Scientist: The target is a DUF302 domain-containing protein from Lysobacter, possibly just one domain of it, and the binder is a nanobody, numbered sequentially along its chain.

Target: MNEQVSNPHAPPGMQIMRSAYTVTTTIDRLVAMVEQRGLRVYARIDHARIADGCGLRMPPTQLLLFGNPLASSVAMLEQPTLAIDLPMKVLAWRHDDGHTRVGYLDLDWMADRHALPEAQRDITQAVNQSLRALVRAAASREVSLRVCPVPEPRPRRLAAVG

Starting nanobody: EVQLVESGGGLVEAGGSLRLSCVASGLRLIGYILAWFRQVPGQEREFVSHIIWGNDNTYYADSVKGRFTISRDNAKNAMYLQMNELKPDDTAVYYCAAGPLFFDEPTGDEEYYFWGQGTQVTVSS

Predicted complex (target, then binder):
Amino acid sequence: MNEQVSNPHAPPGMQIMRSAYTVTTTIDRLVAMVEQRGLRVYARIDHARIADGCGLRMPPTQLLLFGNPLASSVAMLEQPTLAIDLPMKVLAWRHDDGHTRVGYLDLDWMADRHALPEAQRDITQAVNQSLRALVRAAASREVSLRVCPVPEPRPRRLAAVG
Amino acid sequence: EVQLVESGGGLVEAGGSLRLSCVASGLRLIGYILAWFRQVPGQEREFVSHIIWGNDNTYYADSVKGRFTISRDNAKNAMYLQMNELKPDDTAVYYCAAGPLFFDEPTGDEEYYFWGQGTQVTVSS
Repeated sequence: MNEQVSNPHAPPGMQIMRSAYTVTTTIDRLVAMVEQRGLRVYARIDHARIADGCGLRMPPTQLLLFGNPLASSVAMLEQPTLAIDLPMKVLAWRHDDGHTRVGYLDLDWMADRHALPEAQRDITQAVNQSLRALVRAAASREVSLRVCPVPEPRPRRLAAVG
Repeated sequence: EVQLVESGGGLVEAGGSLRLSCVASGLRLIGYILAWFRQVPGQEREFVSHIIWGNDNTYYADSVKGRFTISRDNAKNAMYLQMNELKPDDTAVYYCAAGPLFFDEPTGDEEYYFWGQGTQVTVSS
């Protein structure tokens, strides 16, 4: 999972890129960006810590669940089955090569999985583009200042997939 | 194909009013934020206002708050910007833009993925 366009062994629907940071730092950056831009963090799961509690060693592996409540609610009102795949999730893990990988569920793939009508594909593509940009910003030293949120706390709002 | 088309720009004296329109076609707007941006040549685009197409929540840049009102007409698939008490500093090309409801209050132009061609507003002193 380096700069190559595709990963032939990636799970279906998963988009994966490299992170310039450790697993913990990648997720810390994502949490900061998410909360600064008014998204809600629903859960942060440290799988390696959980495995350690079970007596198993696992390389660093963390999952973040987050979203915009309004956007997700709009999507679920139109297609309730989307609720099984929402809120959005980002996984960061240390790959065997020692580098951090970060991955997320491609929302266009999710739209296909739920057979969303063509009329909803433009919004899905737009949200997917925003999600990709957010993940790239959390993973890259070249984070665009334009992507970094301006500090503005806001009430609960949900990120949507159409 | 997705298109956003602005209209309603023109020349107006300081203190006057204009109403800008943005009509969307090829785009189902539920789940989007619609915004107005403006640009003076040689400067970066400036956020003006946005409206969330689902719950009609609005947000305004400080420079226009109290003078500008954003609204929508679901039947016409259109967004409007009522500009009152216009000042020479409001002179710019105004752009309609649409982006996904992803961040709560996206004010950067990189948050918007569909753009109109712009309409000129000129405020004479």

What is the site like?

Colleague: It is mostly helical, with a hydrophobic patch that includes the target's Leu70, Val74, Ile123 and Val127, bordered by charged residues such as Arg37 and Glu78. The structures and outcomes here come from a prediction model, so real binding may differ.

Scientist: The starting nanobody is our working design. What does changing its Leu101 to Ile do?

Colleague: That is expected to hurt. Leu101, in CDR3, rests against the target's Leu70 and Ala71, and with Ile the model finds no reliable pose. Ile branches closer to the backbone, which may fit this surface less well.

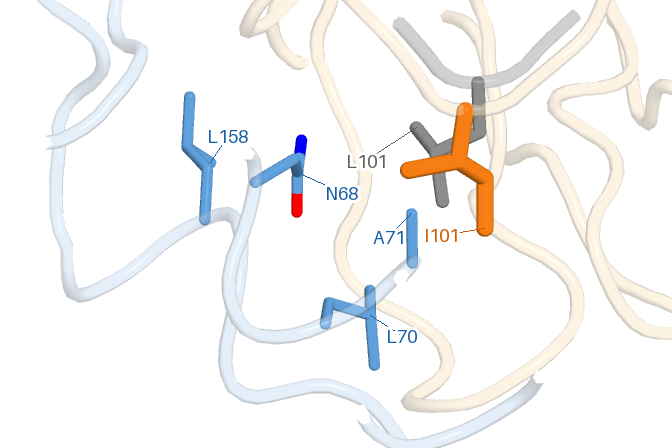
Leu101 to Ile near the target's Leu70 and Ala71, with the old side chain gray, the new one orange and target residues blue. The close-ups each come from a single predicted structure, whose polar contacts are dashed; the description keeps to bonds found in a majority of the models.

Scientist: What about Leu27 to Ile, Gly31 to Ser and Leu101 to Phe together?

Colleague: Predicted binding is much weaker. In CDR1, Leu27 lay against the target's Asp122 and Gly31 grazed Val74 and Ile123, but this candidate cannot be placed with confidence. Phe may be too bulky beside the target's Leu70, though any of the changes could be responsible.

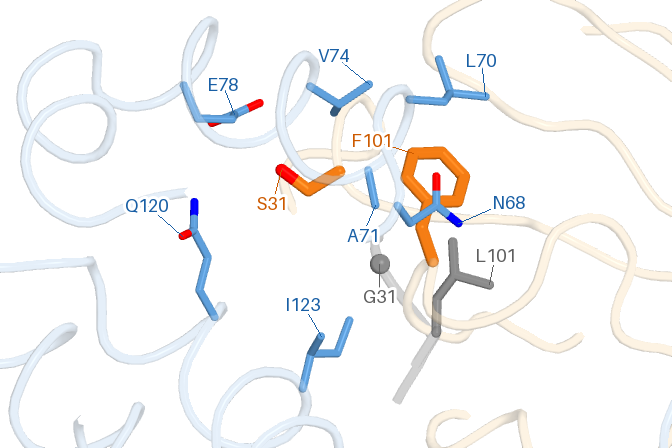
Leu101 to Phe and Gly31 to Ser, with the target's Leu70, Ala71, Val74 and Ile123.

Scientist: And Gly26 to Pro with Glu111 to Asp?

Colleague: The modelled interface improves, and this becomes the working design. The pose shifts, position 26 loses its faint contact with the target's Asp122, and Asp111 in CDR3 keeps the salt bridge to Arg37. Pro might stiffen CDR1, or the shorter acid might hold the bridge more firmly, but the contacts don't settle it.

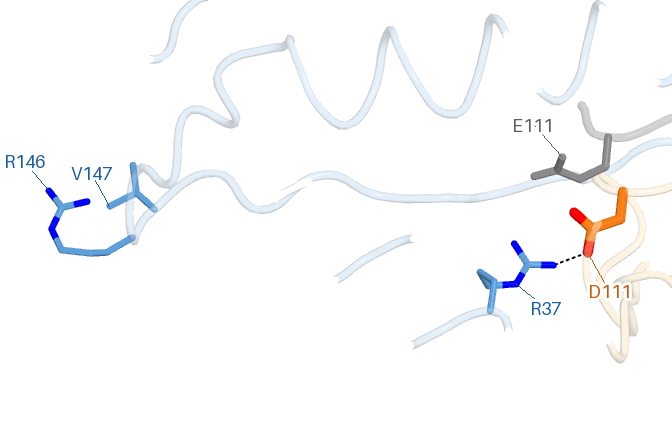
Glu111 to Asp beside the target's Arg37.

Scientist: How does a candidate with Asn55 to Val, Pro100 to Leu and Phe103 to Asp fare?

Colleague: It is a far poorer predicted binder, with no dependable pose. Asn55 touched the target's Leu70, Pro100 sat on Ala126 and Val127, and Phe103 lay against Arg37, Leu39 and Leu134. Putting a charge beside those leucines could be costly, as could losing proline's rigidity, but the effects can't be separated.

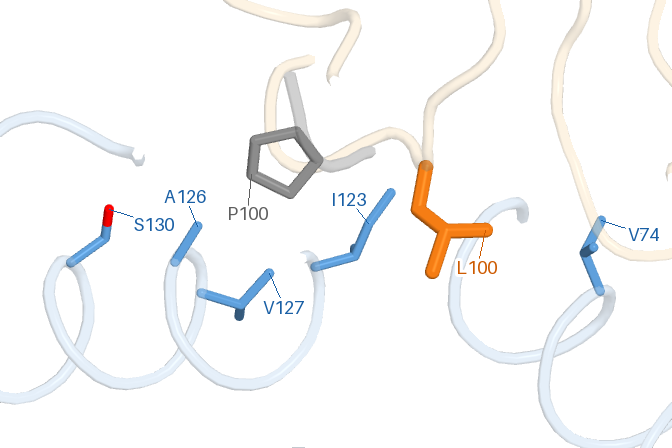
Pro100 to Leu, with the target's Ala126 and Val127.

Scientist: What happens with Gly54 to Val alone?

Colleague: Predicted binding is stronger, so Val54 joins the working design. The glycine in CDR2 had no lasting contact, whereas valine, in a shifted pose, meets the target's Leu70 and Val74. It probably helps by covering hydrophobic surface that glycine couldn't reach.

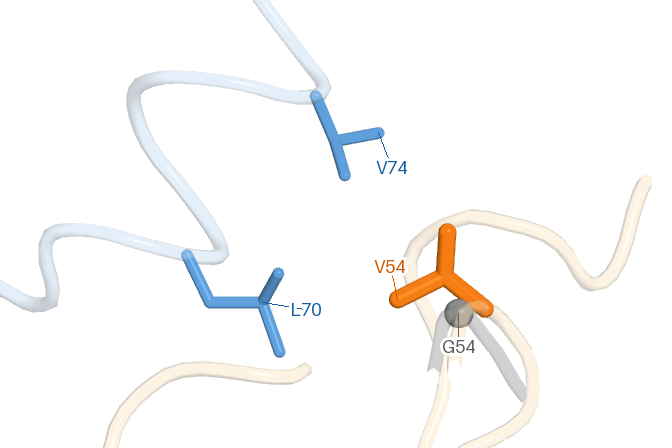
Gly54 to Val by the target's Leu70 and Val74, with the old binder laid onto the new pose.

Scientist: And Tyr113 to Lys?

Colleague: The modelled interface deteriorates. Tyr113 in CDR3 lay along the target's Ala126 and Gln129 and hydrogen-bonded to Ser130, and Lys retains only Ala126. The pose moves, adding some contacts elsewhere but pulling the binder's Phe102 off the target's Leu131. A flexible chain seems a poor substitute for a flat ring with a hydroxyl.

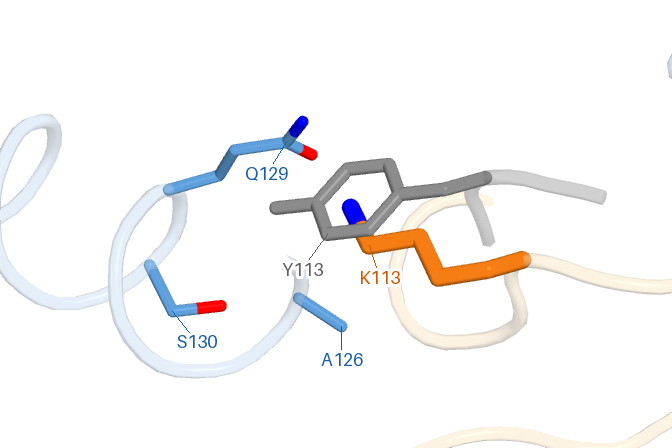
Tyr113 to Lys, with the target's Ala126, Gln129 and Ser130.

Scientist: Suppose we change Gly31 to Met and Phe102 to Leu.

Colleague: That pair is expected to hurt. Met31 reaches the target's Ala75, Gln120 and Ile123 as the pose shifts. Leu102 keeps the backbone hydrogen bond to Asn68 and still touches Leu39 and Val127, but loses Met88, Ser130, Leu131 and Leu134. Leucine plausibly underfills that pocket, although Met31 may share the blame.

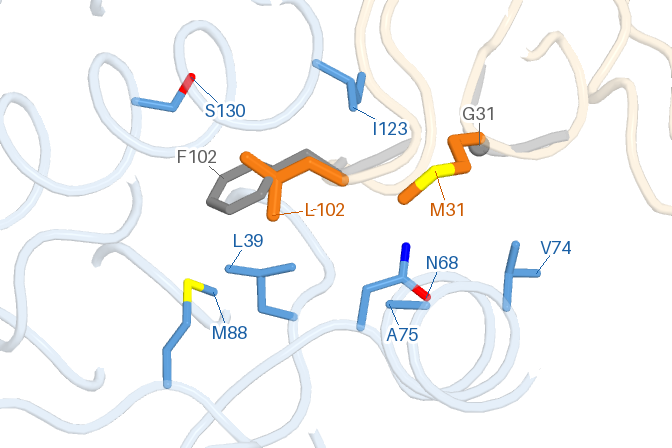
Phe102 to Leu and Gly31 to Met near the target's Leu39, Met88 and Ile123, with the old binder laid onto the new pose.

Scientist: What about Tyr59 to Ser, Leu101 to Ile and Asp111 to Phe?

Colleague: Predicted binding is far weaker. Ser59 gives up tyrosine's contact with the target's Arg154, and Phe111 trades the Arg37 salt bridge for contact with Val150. Ile101 still touches Leu70 and Ala71 in the altered pose, though it was unfavorable alone. Losing the charge pair may add to that cost.

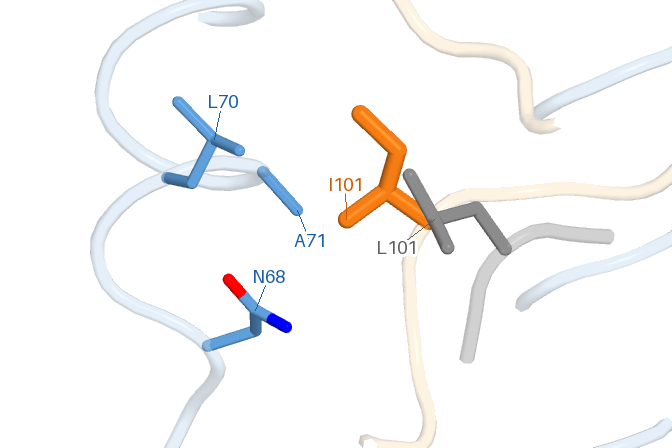
Leu101 to Ile, with the target's Asn68, Leu70 and Ala71.

Scientist: How about Asp56 to Gly with Tyr113 to Arg?

Colleague: This candidate is a poorer predicted binder. Position 56 makes no stable contact either way. Arg113 touches the target's Ala126 and hydrogen-bonds to Gln125, but leaves Gln129 and Ser130, and the binder's Phe102 again loses Leu131. The resemblance to Lys113 suggests that tyrosine suits this helix better than a long, positive side chain.

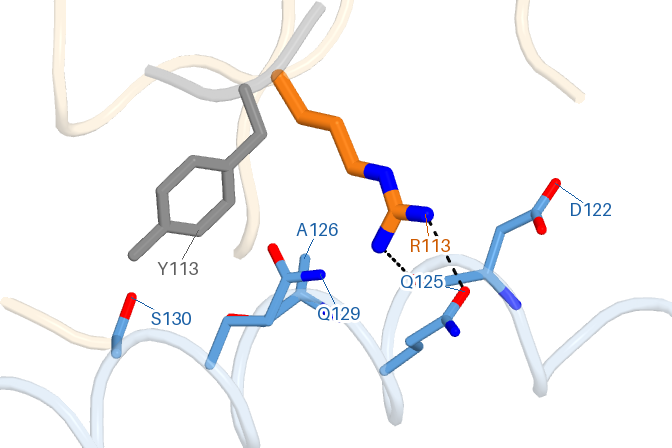
Tyr113 to Arg, with the target's Gln125, Ala126, Gln129 and Ser130.

Scientist: And Tyr32 to Trp, Tyr59 to Trp and Thr107 to Arg?

Colleague: Predicted binding is about the same, so the working design stands. The pose shifts, and Trp32 in CDR1 exchanges tyrosine's hydrogen bond to the target's Ile123 backbone for broader packing on Asp122, Ile123 and Ala126. Trp59 loses Arg154, and position 107 stays out of contact. Gains and losses may simply cancel.

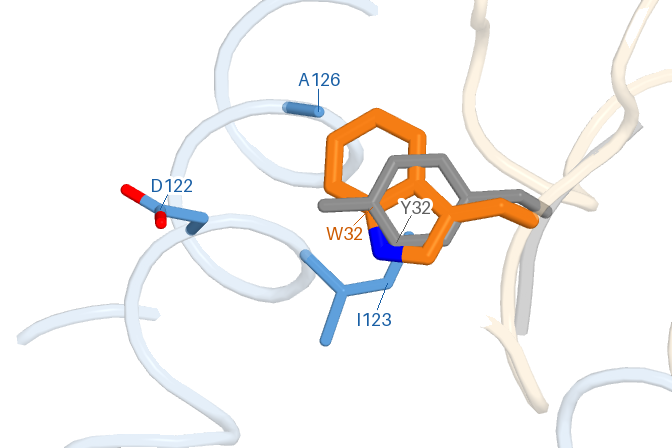
Tyr32 to Trp, with the target's Asp122, Ile123 and Ala126.

Scientist: What do Arg28 to Lys and Leu101 to Met do?

Colleague: The modelled interface is essentially no better or worse, and neither change is kept. Despite a shifted pose, Lys28 preserves the salt bridge to the target's Glu78, while Met101 keeps Leu70 and Ala71 and adds Val74. Like Leu, Met is unbranched next to the backbone, which may be why it is tolerated.

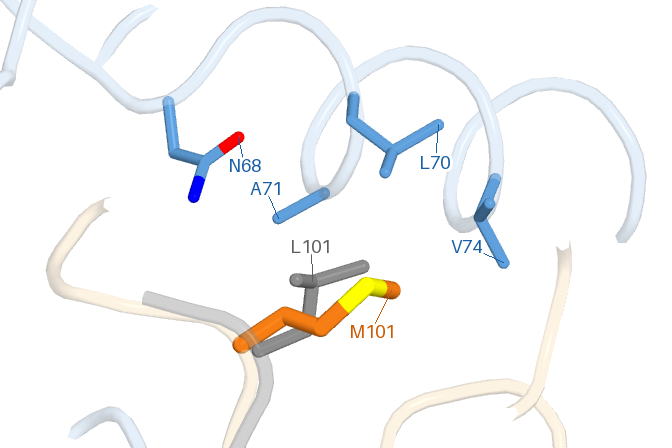
Leu101 to Met by the target's Leu70, Ala71 and Val74, with the old binder laid onto the new pose.

Scientist: What of Tyr32 to Asp with Asp111 to Glu?

Colleague: That is expected to hurt badly, and no trustworthy pose emerges. Glu111 paired with the target's Arg37 in the starting design, so suspicion falls more on Asp32. It would put a negative charge beside the target's hydrophobic Ile123 and acidic Asp122.

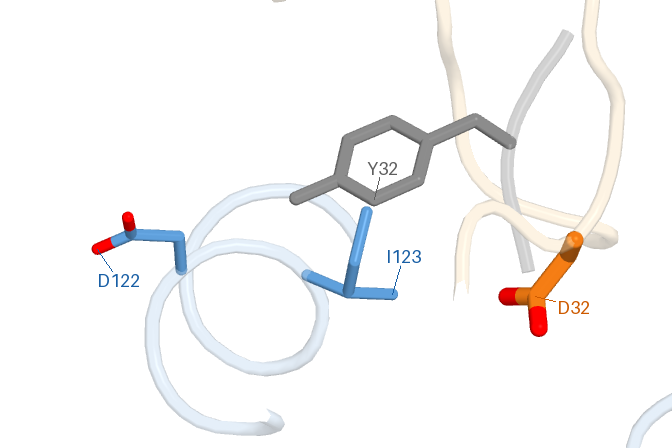
Tyr32 to Asp, with the target's Asp122 and Ile123.

Scientist: And Tyr32 to Ile, Asn55 to Gly and Phe103 to Met?

Colleague: The modelled interface deteriorates sharply, leaving the binder's placement uncertain. Tyr32 had contacted the target's Ile123, Asn55 had brushed Leu70, and Phe103 had covered Arg37, Leu39 and Leu134. Met may not replace that flat ring well, but no change is isolated here.

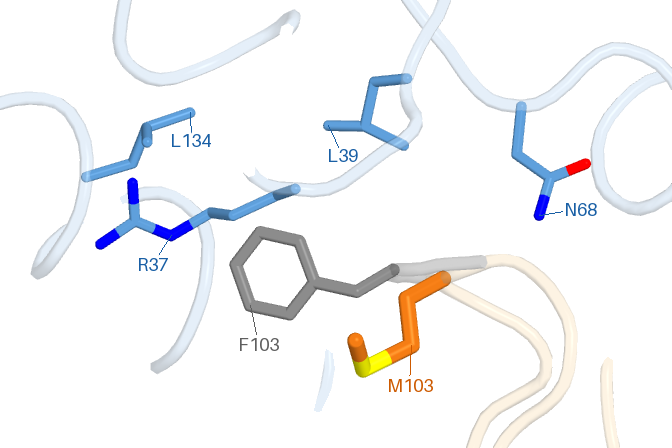
Phe103 to Met, with the target's Arg37, Leu39 and Leu134.

Scientist: What happens with Arg28 to Tyr, Gly31 to Ala and Tyr32 to Ser?

Colleague: This is a better predicted binder and becomes the working design. Tyr28 replaces the salt bridge to the target's Glu78 with a hydrogen bond, and packs against Glu78, Gln120 and Ile123. Ala31 only skims Val74 and Ile123, while Ser32 loses tyrosine's hydrogen bond and just grazes Ile123. In the new pose, the binder's Leu27 also reaches Ile123, Arg45 meets Arg156, and Phe114 meets Asp122. Perhaps the ring at 28 takes over from the one at 32, but the credit belongs to the set.

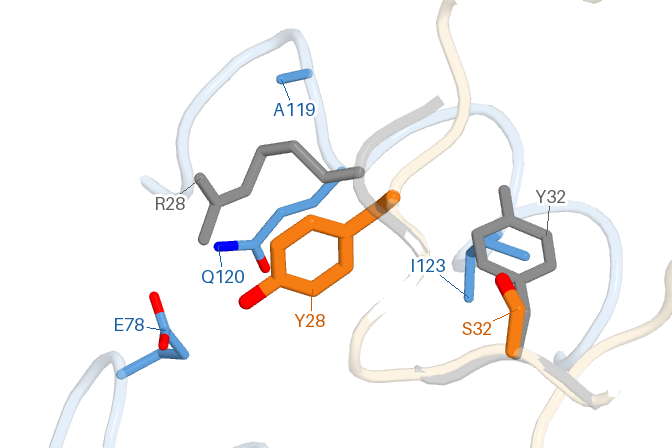
Arg28 to Tyr and Tyr32 to Ser near the target's Glu78, Gln120 and Ile123, with the old binder laid onto the new pose.

Scientist: How about Pro100 to Ile, Asp104 to Tyr and Tyr112 to Arg?

Colleague: Predicted binding is much weaker, without a convincing pose. Pro100 sat on the target's Ala126 and Val127, Asp104 lay against Gly38 with a backbone hydrogen bond to Arg37, and Tyr112 had no regular contact. Larger residues at 100 and 104 may disturb the shape of CDR3, though the cause is unresolved.

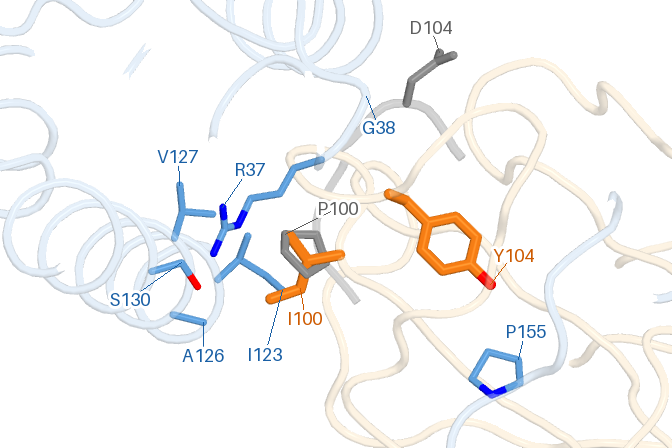
Pro100 to Ile and Asp104 to Tyr, with the target's Arg37, Gly38, Ala126 and Val127.

Scientist: Which design is best overall?

Colleague: The one combining Gly26 to Pro, Arg28 to Tyr, Gly31 to Ala, Tyr32 to Ser, Gly54 to Val and Glu111 to Asp. It is a far better predicted binder than the start, with a confidently modelled interface.

Final nanobody: EVQLVESGGGLVEAGGSLRLSCVASPLYLIASILAWFRQVPGQEREFVSHIIWVNDNTYYADSVKGRFTISRDNAKNAMYLQMNELKPDDTAVYYCAAGPLFFDEPTGDEDYYFWGQGTQVTVSS

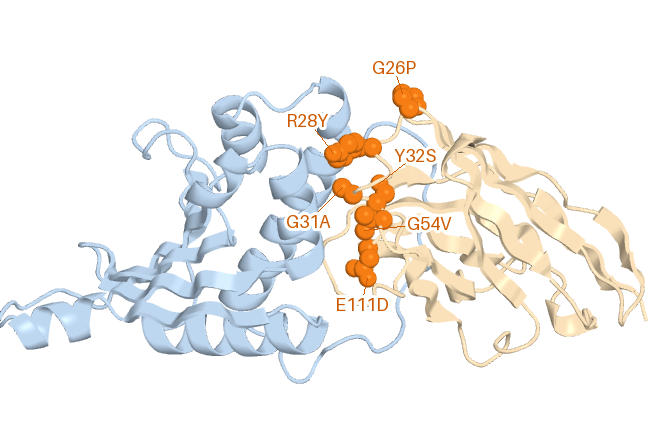
The whole final complex, with the target pale blue, the binder pale orange and side chains that differ from the start as orange spheres.

Scientist: So what does this target want from a binder?

Colleague: The predictions favor a hydrophobic CDR3 core: Pro100 on the target's Ala126 and Val127, Leu or perhaps Met at 101 on Leu70 and Ala71, Phe102 in the pocket by Met88 and Leu131, and Phe103 against Arg37 and Leu39. Around it they favor an acid at 111 for the target's Arg37, Tyr113 for Ser130, Val54 over Leu70 and Val74, and Tyr28 by Glu78 and Ile123, accompanied by small residues at 31 and 32.

They argue against Ile at 101 and Lys or probably Arg at 113. Less certainly, since these changes came in groups, they disfavor an acid at 32, losing the charge at 111, and replacing Pro100 or either phenylalanine at 102 and 103.